# Minibinder design against guanine nucleotide exchange factor MSS4 homolog

Target: MDGNNECSNKTETEPKHFEKEIEDGMNRRTIKCKYCQSVILTPGSGDYFERDFQLPLMKQKKEACPETECVSSFWVVKDMFTFQNVGFSNTVGTTKYLTCADCEAGPIGYHDLNTRISYVALNRVSHTN

Starting binder: QNFFNEGFILDEMLEYFPEEFRPELMRWLRENGAHTDEEKAEVFRKNQKEIFRLFREWRAARQ

Structure prediction before any mutation:
């Protein structure tokens, strides 16, 4: 079973406190691209969830990054059409990675083709009013 | 092109859309210049953001 993207050694490069962004288990604020300010998700559209995933490093360029890092905090989006602005990578195994469709920055998360559930990494997006 | 721009292809997305949306999608593709299967796939690929918006509006109108 090689589909496990578990992080065997949790190393947090910096503490993040996202507690103020979570209200009733959902994103209290609008979620936007860090680089171009496009709206990705409206308030209440994502459910907070913790799981470990090796996500490729974030790039603005058009090439894939082979390096990954462990990401553990996500907004879960069960209906991909909820996204106001999202792009998808080619399929890698059972996964497509998420991007900002306007500026192509990403990956900001991933989409599981077996469950059709999408996961947006909290530390890869901005939370703003 | 980076790997993020190739996204879902049309055949993949047809499995996600309800069958009832297909006439509206095909009409939109024709209005945007796609007549052959190859043209439909290309116009779909280039316009995924707009097509997602089309679907959201279509679905909202039916609630």
């Amino acid at each position: 079973m090689d589909g496990n993207n578990e992080c065997s050694n949790k190393t947090e490069t910096e503490p993040k406190h996202f507690e103020k962004e979570i209200e009733d288990g959902m994103n209290r604020r609008t979620i936007k691209c860090k680089y171009c300010q496009s709206v990705i998700l409206t308030p209440g559209s994502g459910d907070y969830f913790e799981r470990d995933f090796q996500l490729p490093l974030m790039k603005q360029k058009k090439e894939a990054c082979p390096e990954t890092e462990c990401v553990s905090s996500f907004w879960v989006v069960k209906d991909m059409f909820t996204f106001q602005n999202v792009g998808f990578s080619n399929t890698v195994g059972t996964t497509k990675y998420l991007t900002c469709a306007d500026c192509e920055a990403g990956p900001i998360g991933y989409h599981d083709l077996n469950t059709r559930i999408s996961y947006v990494a909290l530390n890869r997006v901005s939370h703003t009013n | 092109q980076n790997f993020f721009n190739e996204g879902f292809i049309l055949d993949e997305m047809l499995e996600y859309f309800p069958e009832e949306f297909r006439p509206e999608l095909m009409r939109w593709l024709r209005e945007n210049g796609a007549h052959t299967d190859e043209e439909k796939a290309e116009v779909f690929r280039k316009n995924q953001k707009e097509i997602f918006r089309l679907f959201r509006e279509w679905r909202a109108a039916r609630q």

All structures and binding outcomes here are computed predictions, and none has been measured.

## The N-terminal loop and helix 3

The first design puts arginine in place of binder Asn5 and tyrosine in place of Arg59. On this prediction, binding would be weaker. Asn5 lies against target Glu104 and Arg59 pairs with target Asp79. The variant cannot be placed reliably, but losing that salt bridge is a plausible cost.

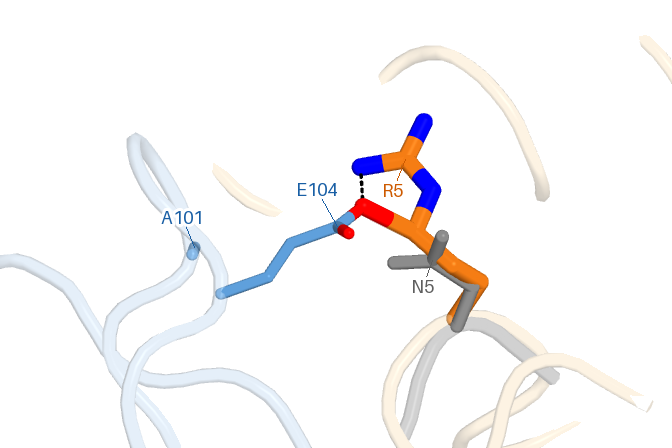
Arginine in place of Asn5 near target Ala101 and Glu104, with the old side chain gray, the new orange and target residues blue. Throughout, dashed lines are the polar contacts of just the one model drawn; the discussion ignores those that don't recur across predictions.

Glutamate in place of binder Asn2, with leucine in place of Phe3, is predicted to be roughly binding-neutral. Phe3's contacts with target Ala64, Ser89, Asn90 and Tyr97 disappear, perhaps offset by a new backbone hydrogen bond from binder Gly7 to Asn90. The starting binder remains the incumbent, the best design so far.

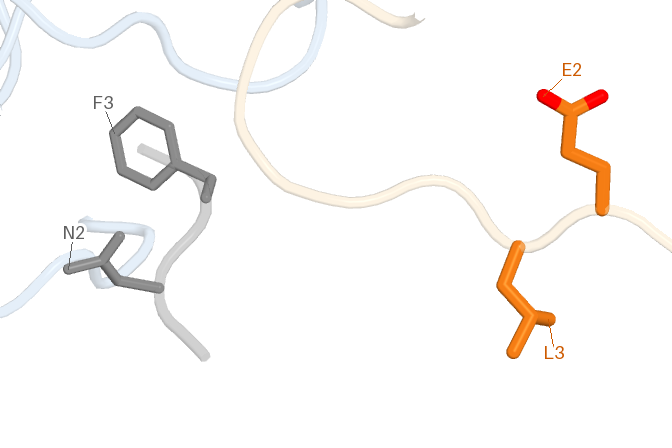
Leucine in place of Phe3 and glutamate in place of Asn2.

With tyrosine in place of Lys49 and valine in place of Phe52, the modelled binder underperforms the incumbent. No dependable pose emerges. Tyrosine cannot keep the salt bridge to target Asp102, and valine probably covers less of the hydrophobic patch formed by target Met80, Phe81 and Phe88.

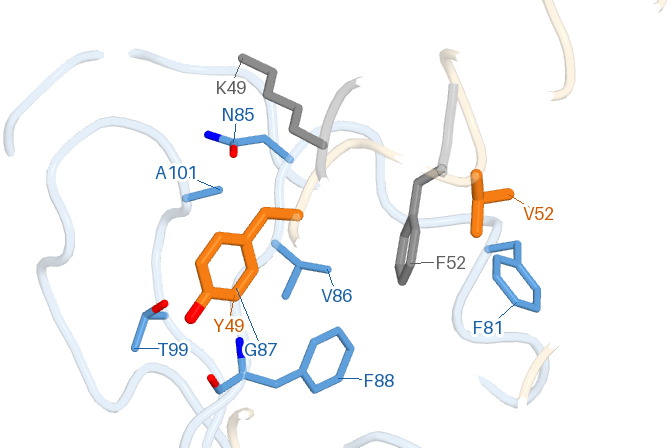
Tyrosine in place of Lys49 and valine in place of Phe52, near target Phe81 and Phe88.

A design with tryptophan in place of Phe3, arginine of Glu15, serine of Tyr16 and tyrosine of Lys49 is, as modelled, a far weaker binder. Its placement is uncertain. Possible costs include losing Lys49's salt bridge and Tyr16's ring, which rests on target Met80, Phe81, His111 and Arg116.

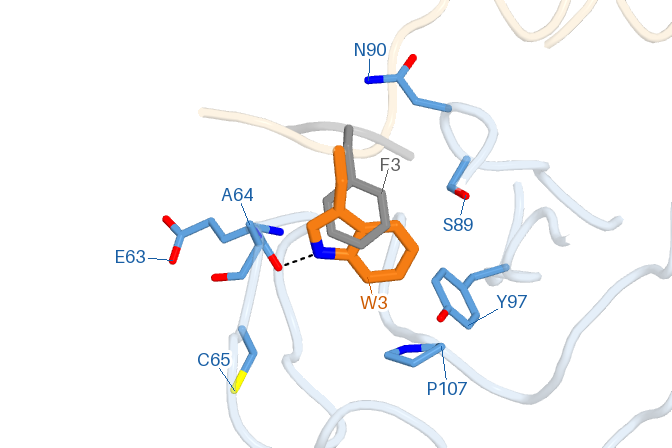
Tryptophan in place of Phe3, near target Ala64, Ser89 and Tyr97.

With tyrosine in place of binder Glu6 and valine in place of Phe55, predicted affinity rises above the incumbent's. Tyr6 touches target Asn90 without glutamate's hydrogen bond, and Val55 still reaches target Phe81. The contacts do not explain the gain. Both swaps carry forward.

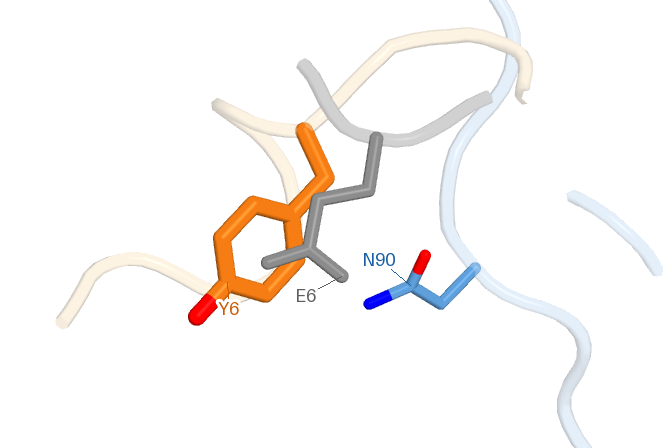
Tyrosine in place of Glu6, beside target Asn90.

## Helix 1 and the salt bridges

Isoleucine in place of both binder Phe3 and Phe4, lysine of Glu12 and glutamine of Tyr16 would, on this prediction, make binding much weaker. The complex is uncertain, but Lys12 may repel target Lys96, Glu12's salt-bridge partner, and glutamine lacks Tyr16's broad aromatic face.

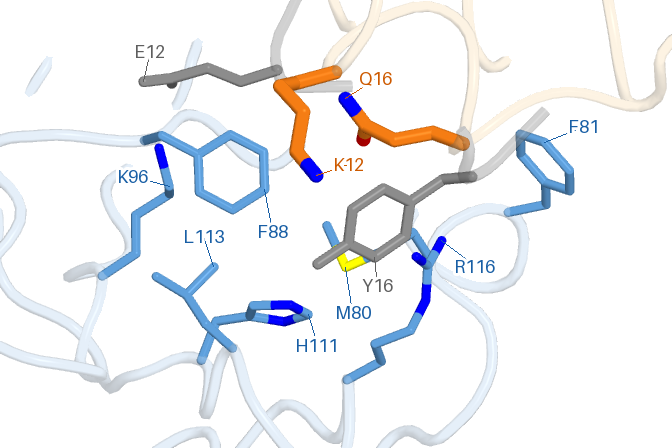
Glutamine in place of Tyr16 and lysine in place of Glu12, near target Lys96 and His111.

Applied to the incumbent, alanine in place of Phe8, histidine of Glu12, glutamate of Met13 and glycine of Arg59 strongly disfavor predicted binding. No trustworthy pose results. The swaps probably sacrifice salt bridges to target Lys96 and Asp79 along with hydrophobic cover for target Phe88 and Met80.

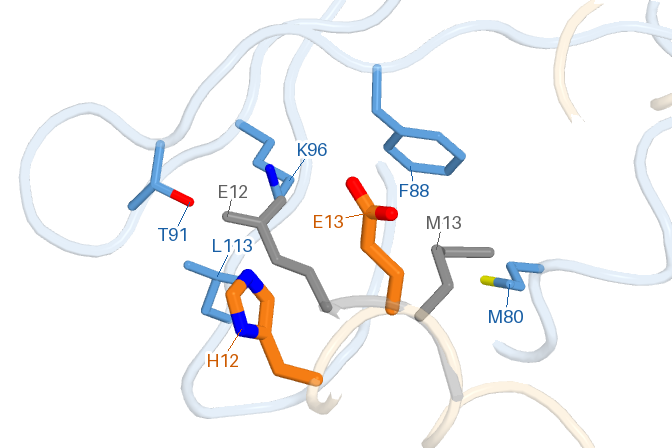
Histidine in place of Glu12 and glutamate in place of Met13, near target Met80 and Lys96.

With leucine in place of Phe4 and lysine in place of Arg59, the modelled binder outperforms the incumbent. Lys59 keeps the salt bridge to target Asp79. Leu4 gives up target Ser89 and Tyr97, while binder Tyr6 moves from target Asn90 to Gly87 and Ala101, so the loop may settle more favorably. Both swaps are kept.

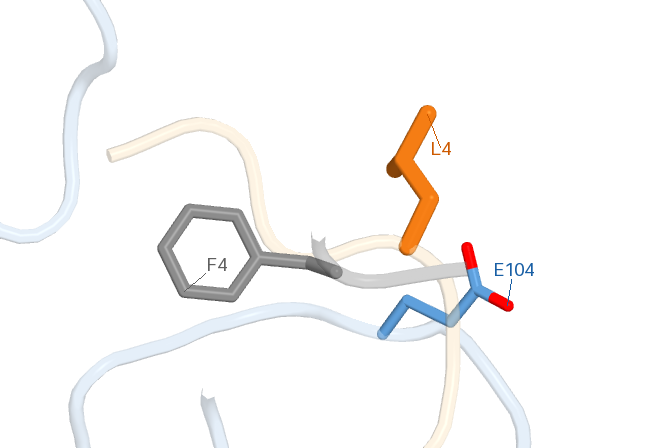
Leucine in place of Phe4, with target Glu104.

The design with valine in place of Phe3 and leucine in place of Glu12 models as a much weaker binder. Position 3 leaves target Ser89, and Leu12 touches target Met80 instead of pairing with Lys96. The binder shifts and its Gly7 loses a backbone hydrogen bond to target Phe88, suggesting that the salt bridge may help align helix 1.

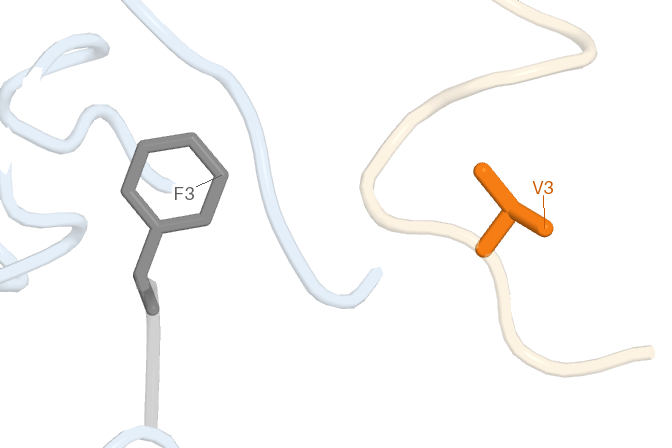
Valine in place of Phe3, with the old binder laid onto the new pose.

With leucine in place of binder Phe3, tyrosine of Phe17, methionine of Lys49 and valine of Arg56, computed affinity sinks far below the incumbent's. The pose is unresolved. Likely costs are Lys49's salt bridge to target Asp102 and Arg56's hydrogen bonds to target Gln84 and the backbone of Phe81 and Phe83, which nonpolar side chains cannot supply.

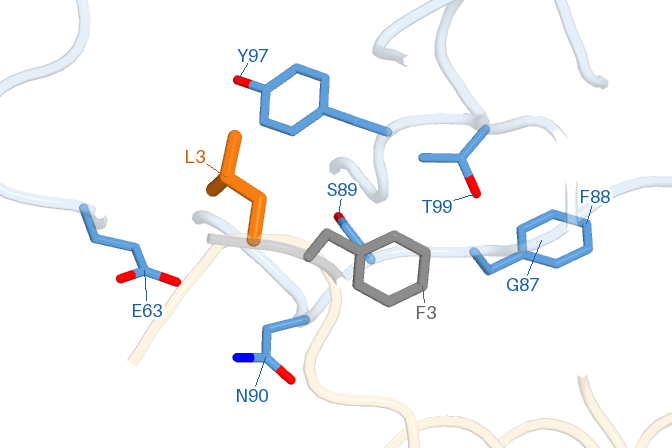
Leucine in place of Phe3, near target Ser89, Asn90 and Tyr97.

## Around target Phe88

Valine in place of binder Leu4, aspartate of Glu15, tyrosine of Phe52 and asparagine of Lys59 would make predicted binding far weaker. Asp15 still pairs with target Arg116, and Tyr52 adds contacts with target Val86 and Phe88. However, Asn59 loses target Asp79 and the binder moves, breaking Gly7's bond to Phe88. These losses apparently outweigh the extra packing.

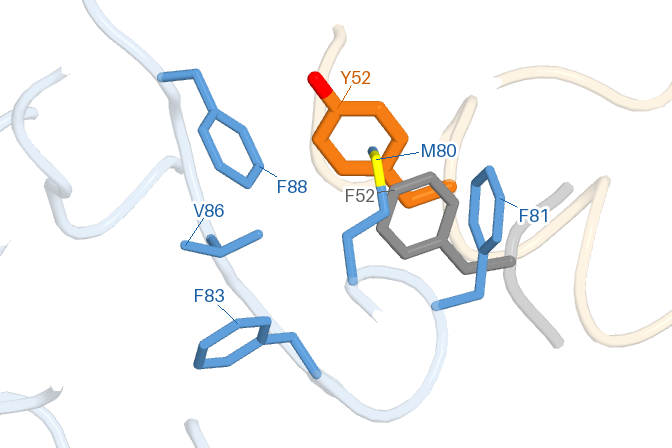
Tyrosine in place of Phe52, near target Met80, Phe81, Val86 and Phe88.

Methionine in place of binder Asn5, with leucine in place of Gly7, heavily disfavors modelled binding. Position 5 only grazes the target either way, whereas Leu7 loses glycine's backbone hydrogen bonds to target Phe88 and Lys96. A side chain here probably prevents the close approach that glycine allows.

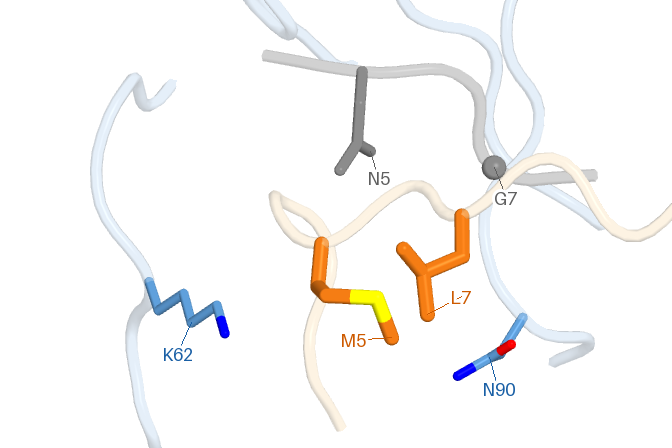
Methionine in place of Asn5 and leucine in place of Gly7, with target Lys62 and Asn90.

With arginine in place of Phe3 and methionine in place of Phe52, the binder is predicted to underperform the incumbent by a wide margin. Met52 retains target Met80 and Phe81, but Arg3 leaves target Ser89, and the repositioned binder loses Gly7's bond to target Phe88. Flexible chains may seat it less well than rings.

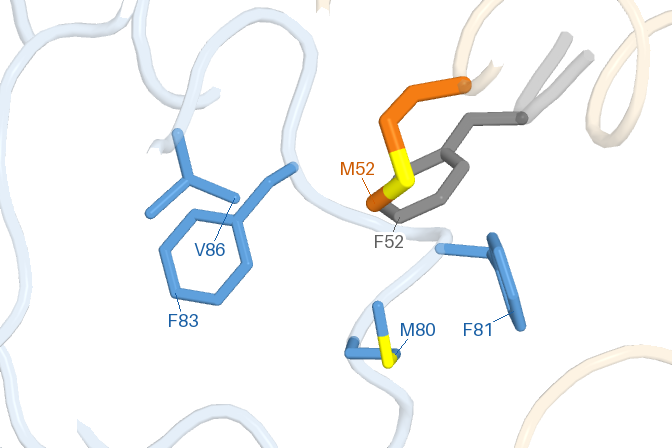
Methionine in place of Phe52, near target Met80 and Phe81.

A design with methionine in place of Leu4, isoleucine of Phe8, tyrosine of Trp28 and arginine of Ala41 is, as modelled, a stronger binder. Ile8 keeps target Phe88 and trades Lys96 for Ser89 and Asn90. The other new residues make no lasting target contact, though no swap can be credited alone. All four enter the incumbent.

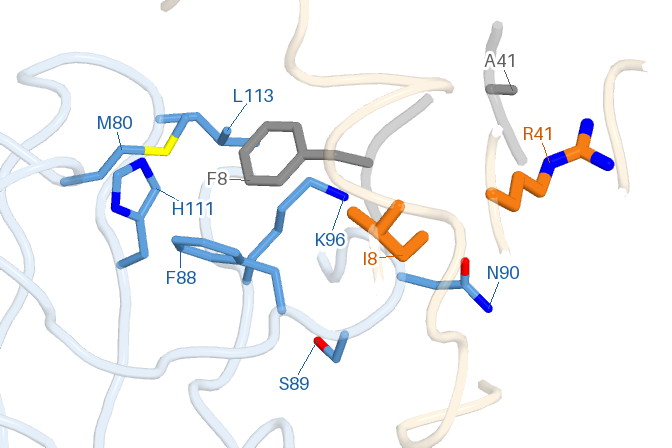
Isoleucine in place of Phe8 and arginine in place of Ala41, with target Phe88, Ser89 and Asn90.

## Around target Met80 and Phe81

With valine in place of binder Met4 and isoleucine in place of Arg56, expected affinity falls far below the incumbent's. Val4 gains target Tyr97 and Ile56 still touches target Phe81, but the hydrogen bonds to the Phe81 and Phe83 backbone vanish and the pose changes. Arginine probably anchors helix 3.

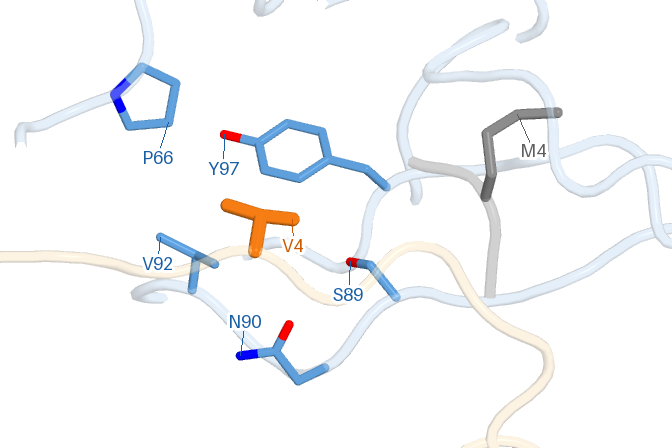
Valine in place of Met4, near target Ser89 and Tyr97.

On this prediction, tyrosine in place of binder Val55 and arginine in place of Lys59 would make binding much weaker. Both positions keep their target partners, Phe81 and Asp79 respectively, so the local contacts offer no explanation. Farther away, binder Ile8 loses target Phe88, which may contribute.

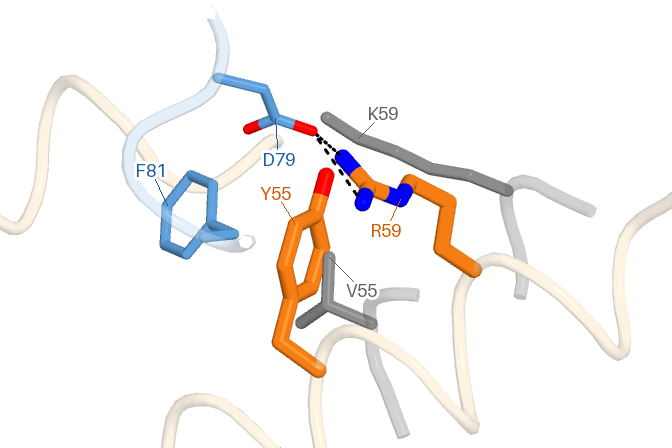
Arginine in place of Lys59 and tyrosine in place of Val55, beside target Asp79 and Phe81.

Applied to the incumbent, methionine in place of both Gln1 and Ile8, glutamine of Met13 and phenylalanine of Tyr16 sharply disfavor computed binding. In the altered pose, Met8 disengages, Gln13 keeps only target Phe88, and Phe16 lacks the hydroxyl to bond with target His111. Helix 1 seems to lose both packing and polar anchoring.

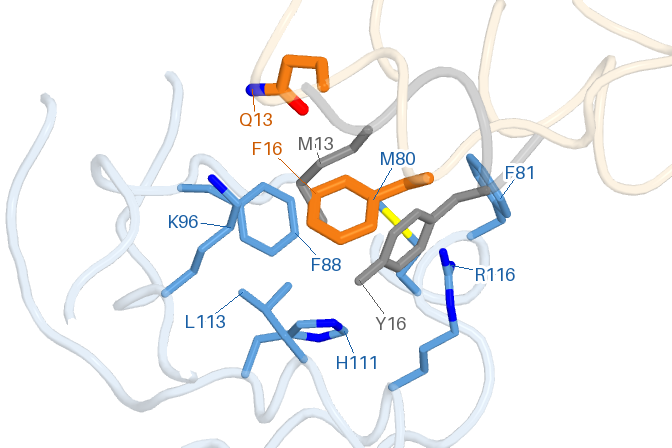
Phenylalanine in place of Tyr16 and glutamine in place of Met13, near target Met80, Phe88 and His111.

With tyrosine in place of both Met4 and Val55, phenylalanine of Ile8 and arginine of Asn32, the modelled binder greatly underperforms the incumbent. Tyr4 gains broad contact around target Tyr97 and Pro107, and Tyr55 keeps target Phe81. Phe8 trades target Ser89 and Asn90 for Met80 and Lys96, while the binder shifts and its Met13 leaves target Phe88. The larger rings may unseat the helices.

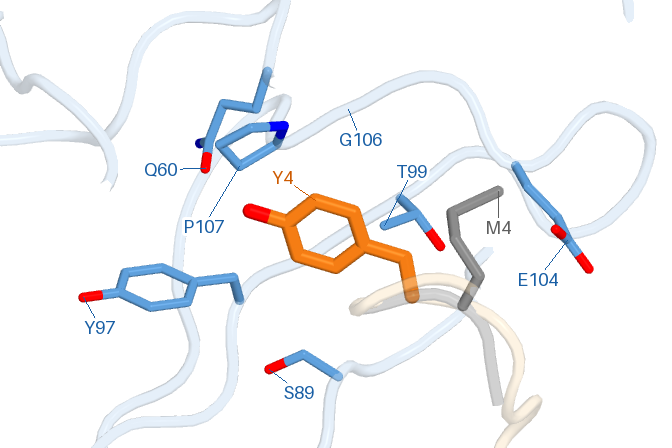
Tyrosine in place of Met4, near target Ser89, Tyr97 and Pro107.

## The whole interface

The best design, predicted to bind far better than the start, carries Met4, Tyr6, Ile8, Tyr28, Arg41, Val55 and Lys59: QNFMNYGIILDEMLEYFPEEFRPELMRYLRENGAHTDEEKREVFRKNQKEIFRLVREWKAARQ

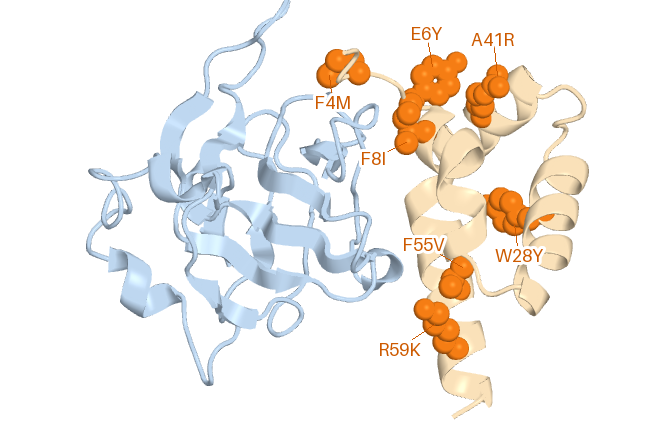
The final complex, with the target pale blue, the binder pale orange and changed side chains as orange spheres.

The predictions favor hydrophobic cover for target Met80, Phe81 and Phe88, supplied by binder Ile8, Ile9, Met13, Tyr16, Phe17, Phe52 and Val55. Around that patch they favor polar anchors: an acid at binder position 12 for target Lys96, tyrosine at 16 for His111, arginine at 56 for the Phe81 and Phe83 backbone, and a positive charge at 59 for Asp79.

They disfavor removing those anchors, replacing binder Phe52, adding bulk at Gly7 or putting tyrosine at 55, and extra contacts from the N-terminal loop do not reliably help. Because every design combines swaps, each of these preferences is an inference.